# Reading a minibinder's interface with acetolactate synthase

The starting design is an 82-residue helical minibinder against acetolactate synthase from Rhodobacterales.

Target: MTISRFSLAFSVLAGAACAQGVTTPSGQEVTLFDVRVEDAGVVRFRFLAPAIDPAGQGLVFDDVAGDFGWLCETVALPALAQSGRPAQQVVISLSDREVAFGQAAPEATQFFEAYALDGSTCIWQAF

Starting design: SRSERKRRIYVELQQFLNDESEKKLWDILKDGDVDDLLEFIEEVVLPHFESEDDKEAIKKLAKKAYESDDEEVMEKLKEVLQ

Co-folded model of the target and the binder:
């Protein structure tokens, strides 16, 4: 009986599809997929980095070593400032696939680097 | 220096880490000793290898790399981990 002439087409597709990657100094494209707040002022920024997959492009740690500091300063520090979250250490994680935090993922390749923070600068620290 | 050796070990073990084991390795290198490092290697690194000769070489080289500033030892460790 009731024919609804509800002509409002509300499309929200653009927002959901806009998880954009960034291109790092090594030329790879990475996408932030998770941020973890840990004890002792550590914040972990986890990036998807398909190019480090050994079965694909196979970039190794030395190929992407310059990307970590860049990501820390370009992505992590602005995100921390915007959220107002203090941090003593930032860990940058690259993974060739999305891995649940703490889950065993023997097929995944992951690389890490850690930084101390000095105002708006990520400082690579020796132990 | 001792700090530089620890950092190089952190880098050379990268391919075996996940988020949880990275936290453990960081804490071991910051506050632990060589015995803690060797236990970590047995639990996290050695399962990726089949050859008992390679496993023994990895343990010996990691201990030497932790205890001395010998670039040849560090390069051999890097090679055996590949």
């Amino acid at each position: 009986m009731t024919i609804s002439r509800f002509s409002l087409a509300f499309s929200v597709l653009a927002g959901a599809a806009c998880a954009q990657g960034v291109t790092t100094p090594s030329g790879q494209e990475v996408t932030l997929f998770d941020v973890r707040v840990e004890d002792a002022g550590v914040v972990r920024f986890r990036f998807l980095a398909p190019a480090i997959d050994p079965a694909g492009q196979g970039l190794v740690f030395d190929d992407v070593a310059g990307d970590f500091g860049w990501l820390c300063e370009t992505v992590a520090l602005p995100a921390l400032a915007q959220s107002g979250r203090p941090a003593q250490q930032v860990v940058i994680s690259l993974s060739d696939r999305e891995v649940a935090f703490g889950q065993a993922a023997p097929e995944a390749t992951q690389f890490f680097e850690a930084y101390a923070l000095d105002g708006s600068t990520c400082i690579w620290q020796a132990f | 220096s001792r700090s530089e050796r620890k950092r190089r070990i952190y880098v050379e073990l990268q391919q075996f880490l996940n988020d949880e084991s990275e936290k453990k390795l960081w804490d071991i290198l910051k506050d632990g000793d060589v015995d803690d490092l060797l236990e970590f290697i047995e639990e996290v690194v050695l399962p990726h290898f089949e050859s008992e000769d390679d496993k023994e070489a990895i343990k010996k080289l990691a201990k030497k790399a932790y205890e001395s500033d010998d670039e040849e030892v560090m390069e051999k460790l890097k090679e055996v981990l590949q």

Binder helices 1 and 2 and their connecting loop lie against target strands and loops, meeting the target's aromatic Phe61, Phe112, Trp124 and Phe127 and its charged Arg44, Arg46 and Glu113.

All structures and outcomes here are model predictions, not experimental results. Each step mutates the binder, starting from the best design so far, and is judged against that design.

## Step 1

Problem: Helix 1's Tyr10 rests on target Phe127, while Glu20 (helix 2) and Lys78 (helix 5) graze the target. What is the predicted effect of Tyr10Arg, Glu20Tyr and Lys78Glu on binding?

Solution: Negative, strongly. No reliable complex emerges. Losing aromatic packing may contribute, but no mutation is isolated.

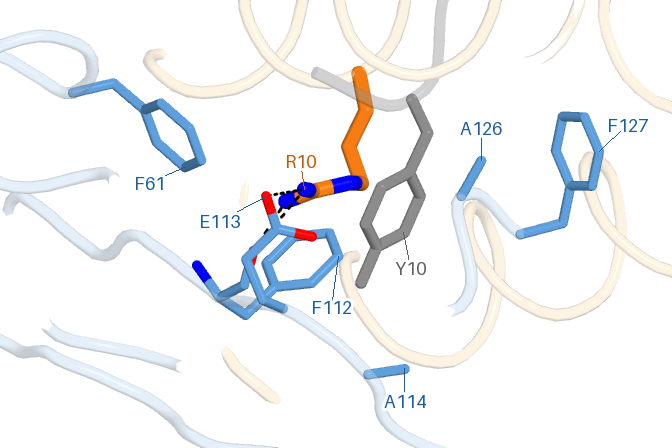
Tyr10Arg near target Phe112, Glu113 and Phe127, with the old side chain gray, the new orange and target residues blue. Here and below, any dashes link polar atoms that lie close in one sampled model; some don't hold up in repeat predictions, and the text doesn't count them.

## Step 2

Problem: Arg7 (helix 1) pairs with target Glu113, Gln14 (helix 1) hydrogen-bonds to target Phe112's backbone, and Leu29 (helix 2) touches target Phe127. Would I regret ordering Arg7Met, Gln14Arg and Leu29Arg?

Solution: Probably; predicted binding worsens. The binder shifts: Met7 meets target Ala126, Arg14 takes over Glu113, and Arg29 bonds to the target's terminal backbone. These apparently cannot replace the original contacts.

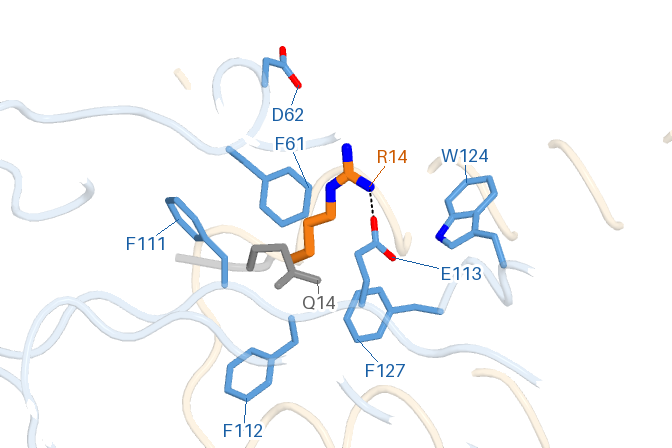
Gln14Arg near target Phe61, Glu113 and Phe127.

## Step 3

Problem: Arg7 also lies against target Trp124; in the loop, Leu17 contacts target Phe112 and Asn18 brushes it. Does Arg7Asn with Leu17Trp and Asn18Trp at least match the best design so far?

Solution: No, it is predicted to fall far short, with no dependable placement. Lost charge or loop crowding could be responsible.

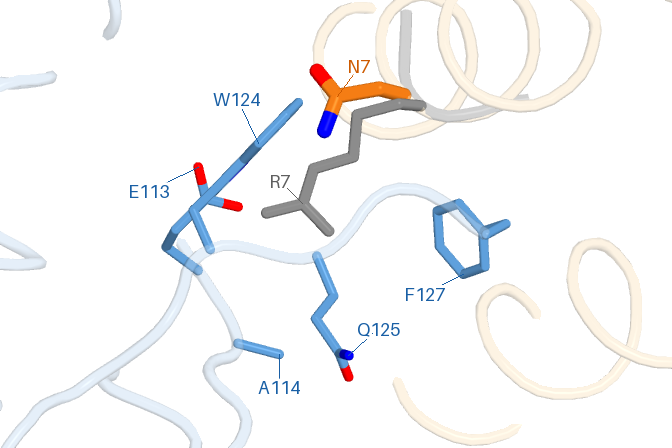
Arg7Asn overlaid on the earlier pose, near target Glu113 and Trp124.

## Step 4

Problem: On helix 2, Glu22 pairs with target Arg44, Leu29 touches target Phe127 and Lys30 skims it. Describe predicted binding with Glu22Leu, Leu29Lys and Lys30Glu.

Solution: It is much weaker, and the model cannot settle the complex. Removing a salt bridge and a hydrophobic contact together may be too costly.

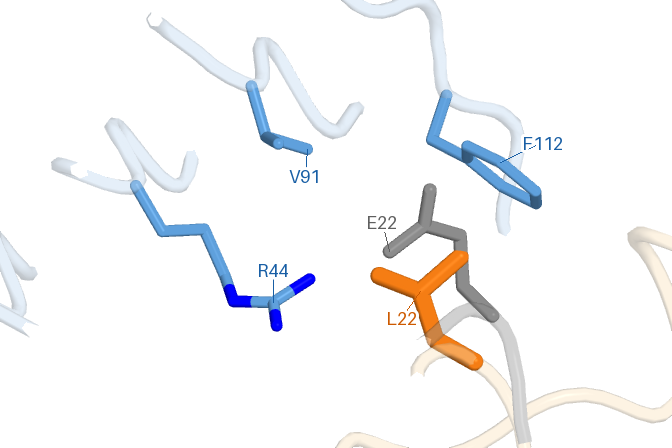
Glu22Leu near target Arg44, Val91 and Phe112.

## Step 5

Problem: Gln14 sits against target Phe61 and Phe112, bonding to the latter's backbone. How does Gln14Leu alter recognition?

Solution: Predicted recognition worsens sharply, leaving no trustworthy pose. Leucine cannot hydrogen-bond through its side chain, so glutamine's amide probably matters even among aromatic rings.

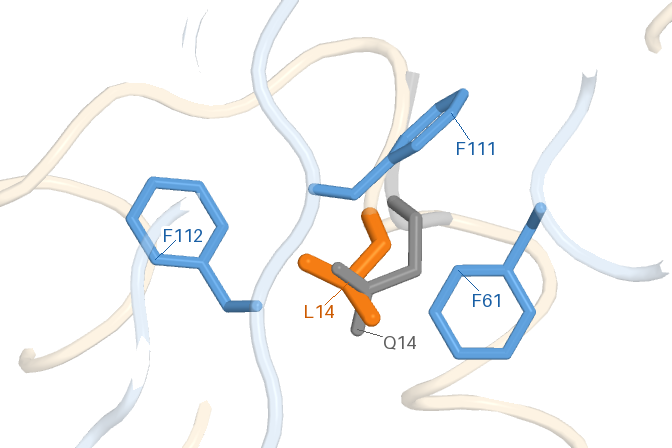
Gln14Leu overlaid on the earlier pose, near target Phe61, Phe111 and Phe112.

## Step 6

Problem: Arg7 pairs with target Glu113 and lies against Trp124 and Phe127. Does Arg7Lys improve the binder?

Solution: It appears not; predicted binding barely changes, so Arg7 stays. Lysine keeps these contacts, suggesting that either long, positive side chain serves.

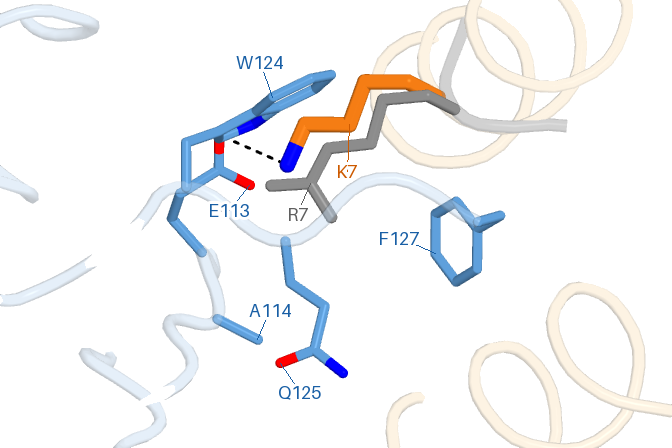
Arg7Lys near target Glu113, Trp124 and Phe127.

## Step 7

Problem: Glu20 grazes target Gly102; Leu29 and, faintly, Lys30 touch target Phe127. What is the predicted effect of Glu20Arg, Leu29Thr and Lys30Asp?

Solution: Strongly negative, with no credible complex. Threonine may be too short to cover Phe127, though the charge reversals could also hurt.

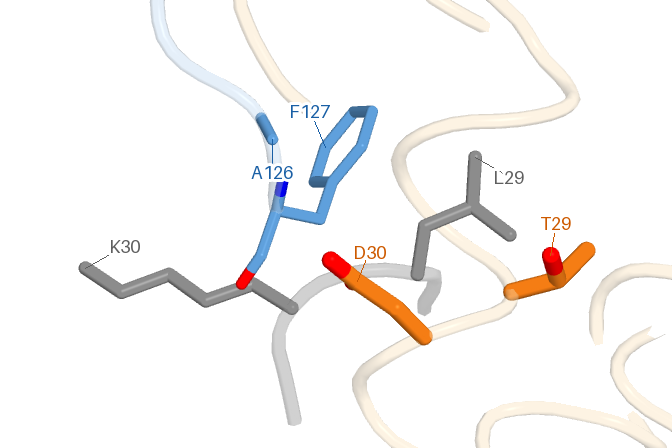
Leu29Thr and Lys30Asp overlaid on the earlier pose, near target Ala126 and Phe127.

## Step 8

Problem: Gln14 bonds to the target backbone, while Lys23 (helix 2) and Lys78 make only glancing contact. Would I regret Gln14Glu, Lys23Arg and Lys78Arg?

Solution: Probably; predicted binding is far worse and the placement uncertain. Glutamate lacks glutamine's hydrogen-bond donor and brings negative charge near target Glu113, making it a plausible but unproven culprit.

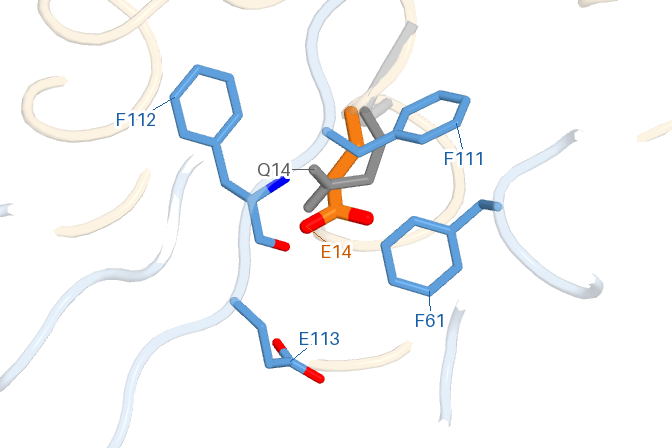
Gln14Glu overlaid on the earlier pose, near target Phe61, Phe112 and Glu113.

## Step 9

Problem: Asp19, opening helix 2, pairs with target Arg44 and Arg46 beside Phe101. Does Asp19Tyr at least match the best design so far?

Solution: No, it falls far short in the prediction, without a convincing pose. A bulky, neutral ring probably suits this positive patch poorly.

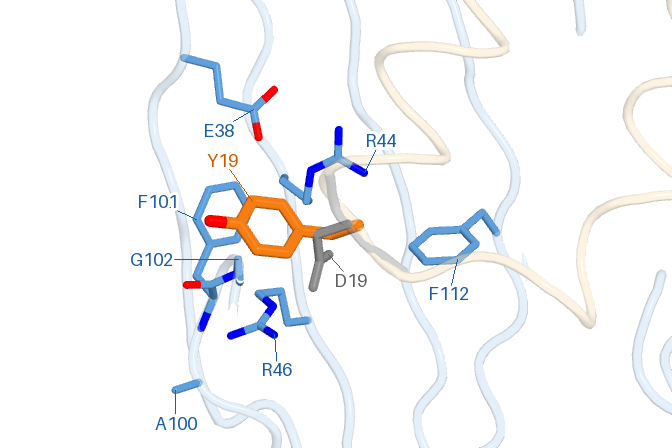
Asp19Tyr overlaid on the earlier pose, near target Arg44, Arg46 and Phe101.

## Step 10

Problem: The loop's Leu17 leans on target Phe112. Describe how Leu17Met is expected to bind.

Solution: About as well as the best design so far, so Leu17 stays. Methionine keeps the contact, and Asn18 gains a bond to target Gln103's backbone. Similar hydrophobic bulk seems sufficient.

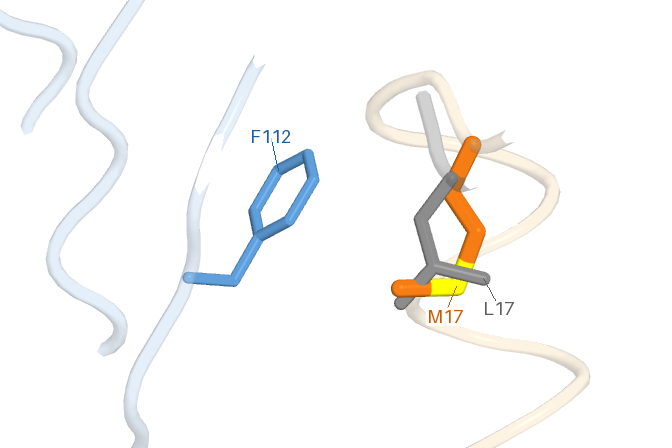
Leu17Met beside target Phe112.

## Step 11

Problem: Helix 2's Trp26 rests on target Ala114 and Phe127. How does Trp26Phe alter recognition?

Solution: Predicted recognition improves, and the mutation is kept. Phe26 retains both contacts and adds target Gln89; Lys23 now meets target Arg44, which Asp19 releases. The smaller ring probably seats better against the strands.

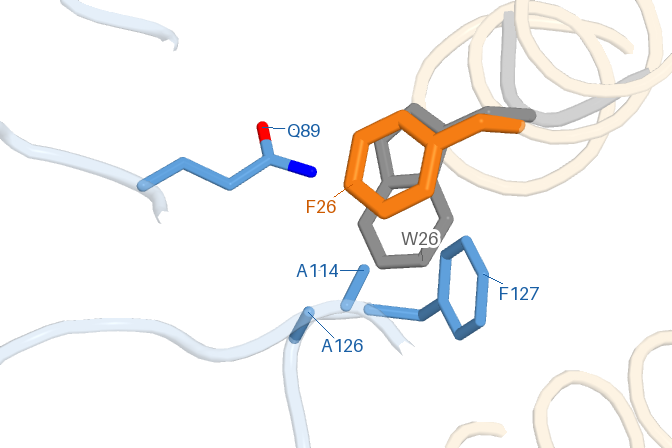
Trp26Phe near target Gln89, Ala114 and Phe127.

## Step 12

Problem: Arg2, early in helix 1, has no lasting target contact. Does Arg2Leu improve the binder?

Solution: It appears not; predicted binding is similar, so Arg2 stays. Tyr10 gains contact with target Glu113, but Leu2 likewise stays clear of the interface, probably explaining the tolerance.

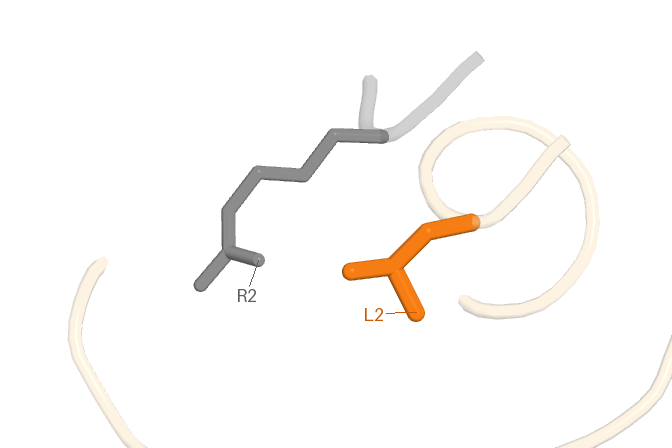
Arg2Leu, with no target residue close enough to draw.

## Step 13

Problem: Arg7 and Glu22 pair with target Glu113 and Arg44 respectively, and Leu17 touches target Phe112. What is the predicted effect of Arg7Glu, Leu17Phe and Glu22His?

Solution: Strongly negative. Glu7 still touches target Trp124, and Phe17 and His22 touch Phe112, but both salt bridges vanish. Packing alone seems insufficient.

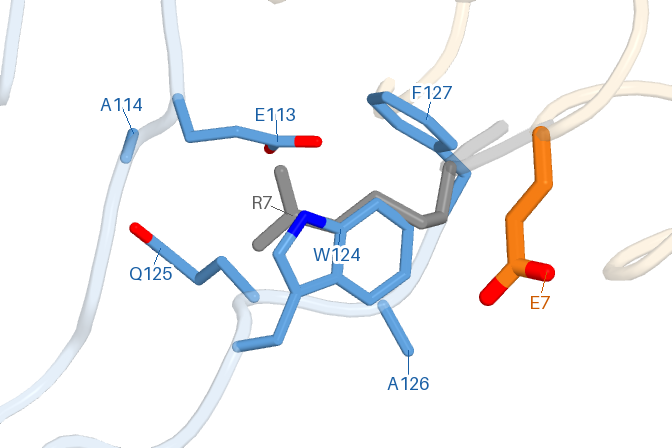
Arg7Glu near target Glu113, Trp124 and Phe127.

## Step 14

Problem: Val11 (helix 1) touches target Phe61, Asn18 brushes target Gln110, and Lys60 (helix 4) has no lasting target contact. Would I regret Val11Arg, Asn18Arg and Lys60Glu?

Solution: No, predicted binding improves, and all three carry forward. Arg11 keeps Phe61 and pairs with target Glu113. Arg18 lies along Gln110 and bonds to target Ala108's backbone, while Glu60 remains away. The arginines' reach may help, though credit cannot be divided.

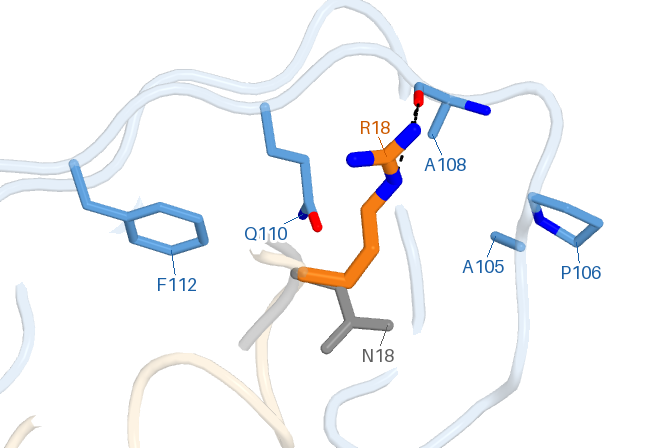
Asn18Arg near target Pro106, Ala108 and Gln110.

## Step 15

Problem: Leu29 packs against target Phe127. Does Leu29Ala at least match the best design so far?

Solution: No, it is predicted to fall far short, with no reliable pose. Alanine probably cannot reach the ring, making this modest-looking contact costly to lose.

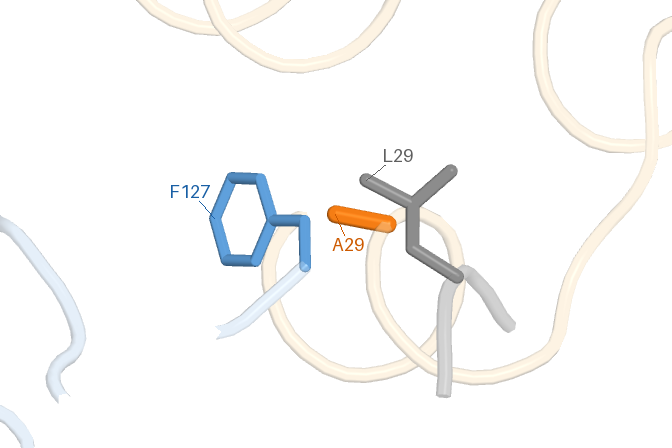
Leu29Ala beside target Phe127.

## Step 16

Problem: The loop's Arg18 engages target Ala108 and Gln110. Describe predicted binding with Arg18Thr.

Solution: It is weaker than for the best design so far. Thr18 only skims target Gln110 and Phe112, and Asp19 loses its backbone bond to Gln110. Arginine's length probably helps secure this loop.

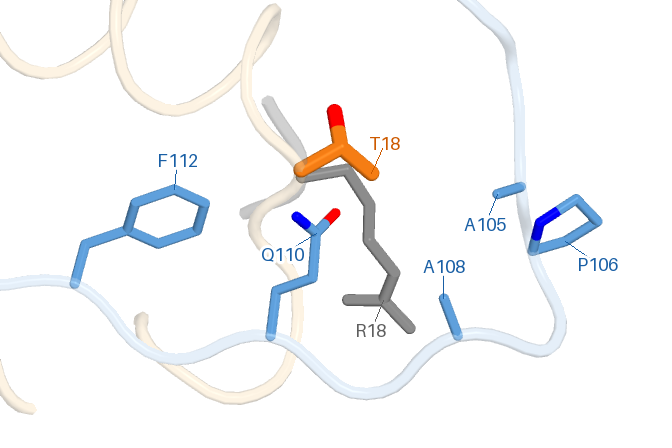
Arg18Thr near target Ala108, Gln110 and Phe112.

## Step 17

Problem: Helix 1's Gln15 has no persistent target contact. How does Gln15His alter recognition?

Solution: Predicted recognition improves, and the mutation is kept. His15 makes no persistent contact either, so the contacts leave the gain unexplained.

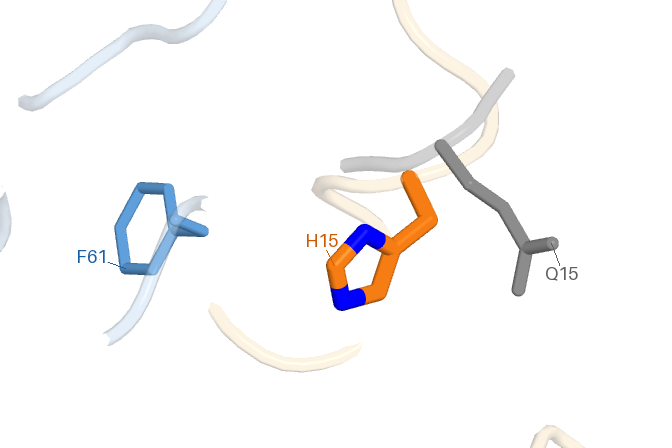
Gln15His near target Phe61.

## Step 18

Problem: Arg7 pairs with target Glu113, Gln14 bonds to target Phe112's backbone, and Asp19 pairs with target Arg46. Do Arg7Phe, Gln14Met and Asp19Met improve the binder?

Solution: It appears not; predicted binding is far worse, with no settled complex. These hydrophobic replacements probably cannot stand in for the polar anchors.

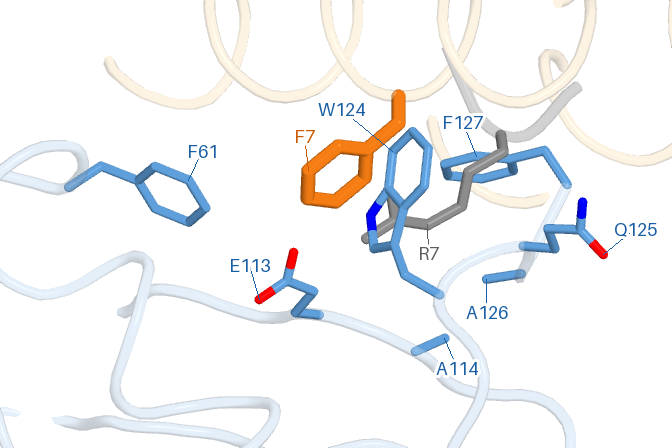
Arg7Phe near target Glu113, Trp124 and Phe127.

## Step 19

Problem: Helix 2's Lys23 pairs with target Glu38 and contacts Phe101 and the like-charged Arg44. What is the predicted effect of Lys23Gln?

Solution: Negative. Gln23 merely brushes Glu38 and Arg44, and Lys30 loses contact with target Gln89. The salt bridge and packing apparently outweigh any repulsion from Arg44.

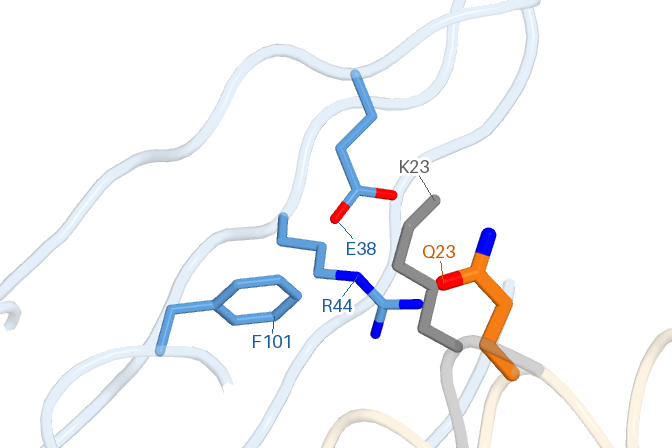
Lys23Gln near target Glu38, Arg44 and Phe101.

## The resulting design

The overall best comes from step 17 and carries Val11Arg, Gln15His, Asn18Arg, Trp26Phe and Lys60Glu. It is predicted to bind far better than the start, with a confidently modelled interface.

Final design: SRSERKRRIYRELQHFLRDESEKKLFDILKDGDVDDLLEFIEEVVLPHFESEDDKEAIKELAKKAYESDDEEVMEKLKEVLQ

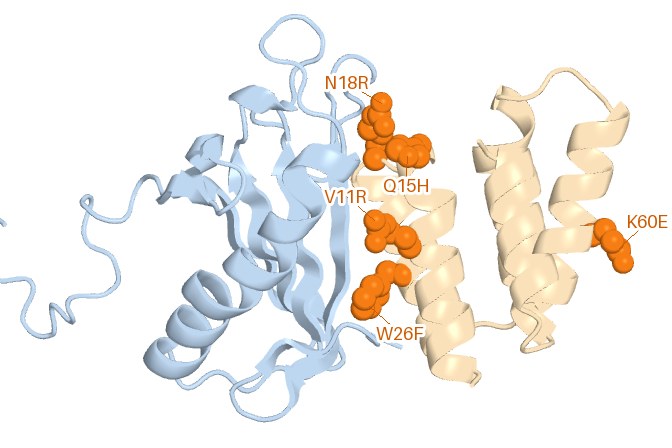
The final complex, with the target pale blue, the binder pale orange and side chains that differ from the start as orange spheres.

## What this target wants

The predictions favor hydrophobic cover for target Phe127, from binder Tyr10, Phe26 and Leu29. Phenylalanine does better than tryptophan at position 26, while leucine or methionine at 17 suits target Phe112.

They also favor specific polar partners: binder Gln14 for target Phe112's backbone, long positive side chains at 7 and 11 for target Glu113, and Arg18 for target Ala108 and Gln110. On helix 2, Asp19, Glu22 and Lys23 complement target Arg46, Arg44 and Glu38 respectively. Positions 10, 11 and 22 are only changed alongside others, so their preferences are less certain. His15 is favored without an evident contact.

The predictions argue against trading Gln14 or Asp19 for hydrophobic bulk, shortening Arg18 or Leu29, and neutralizing Lys23.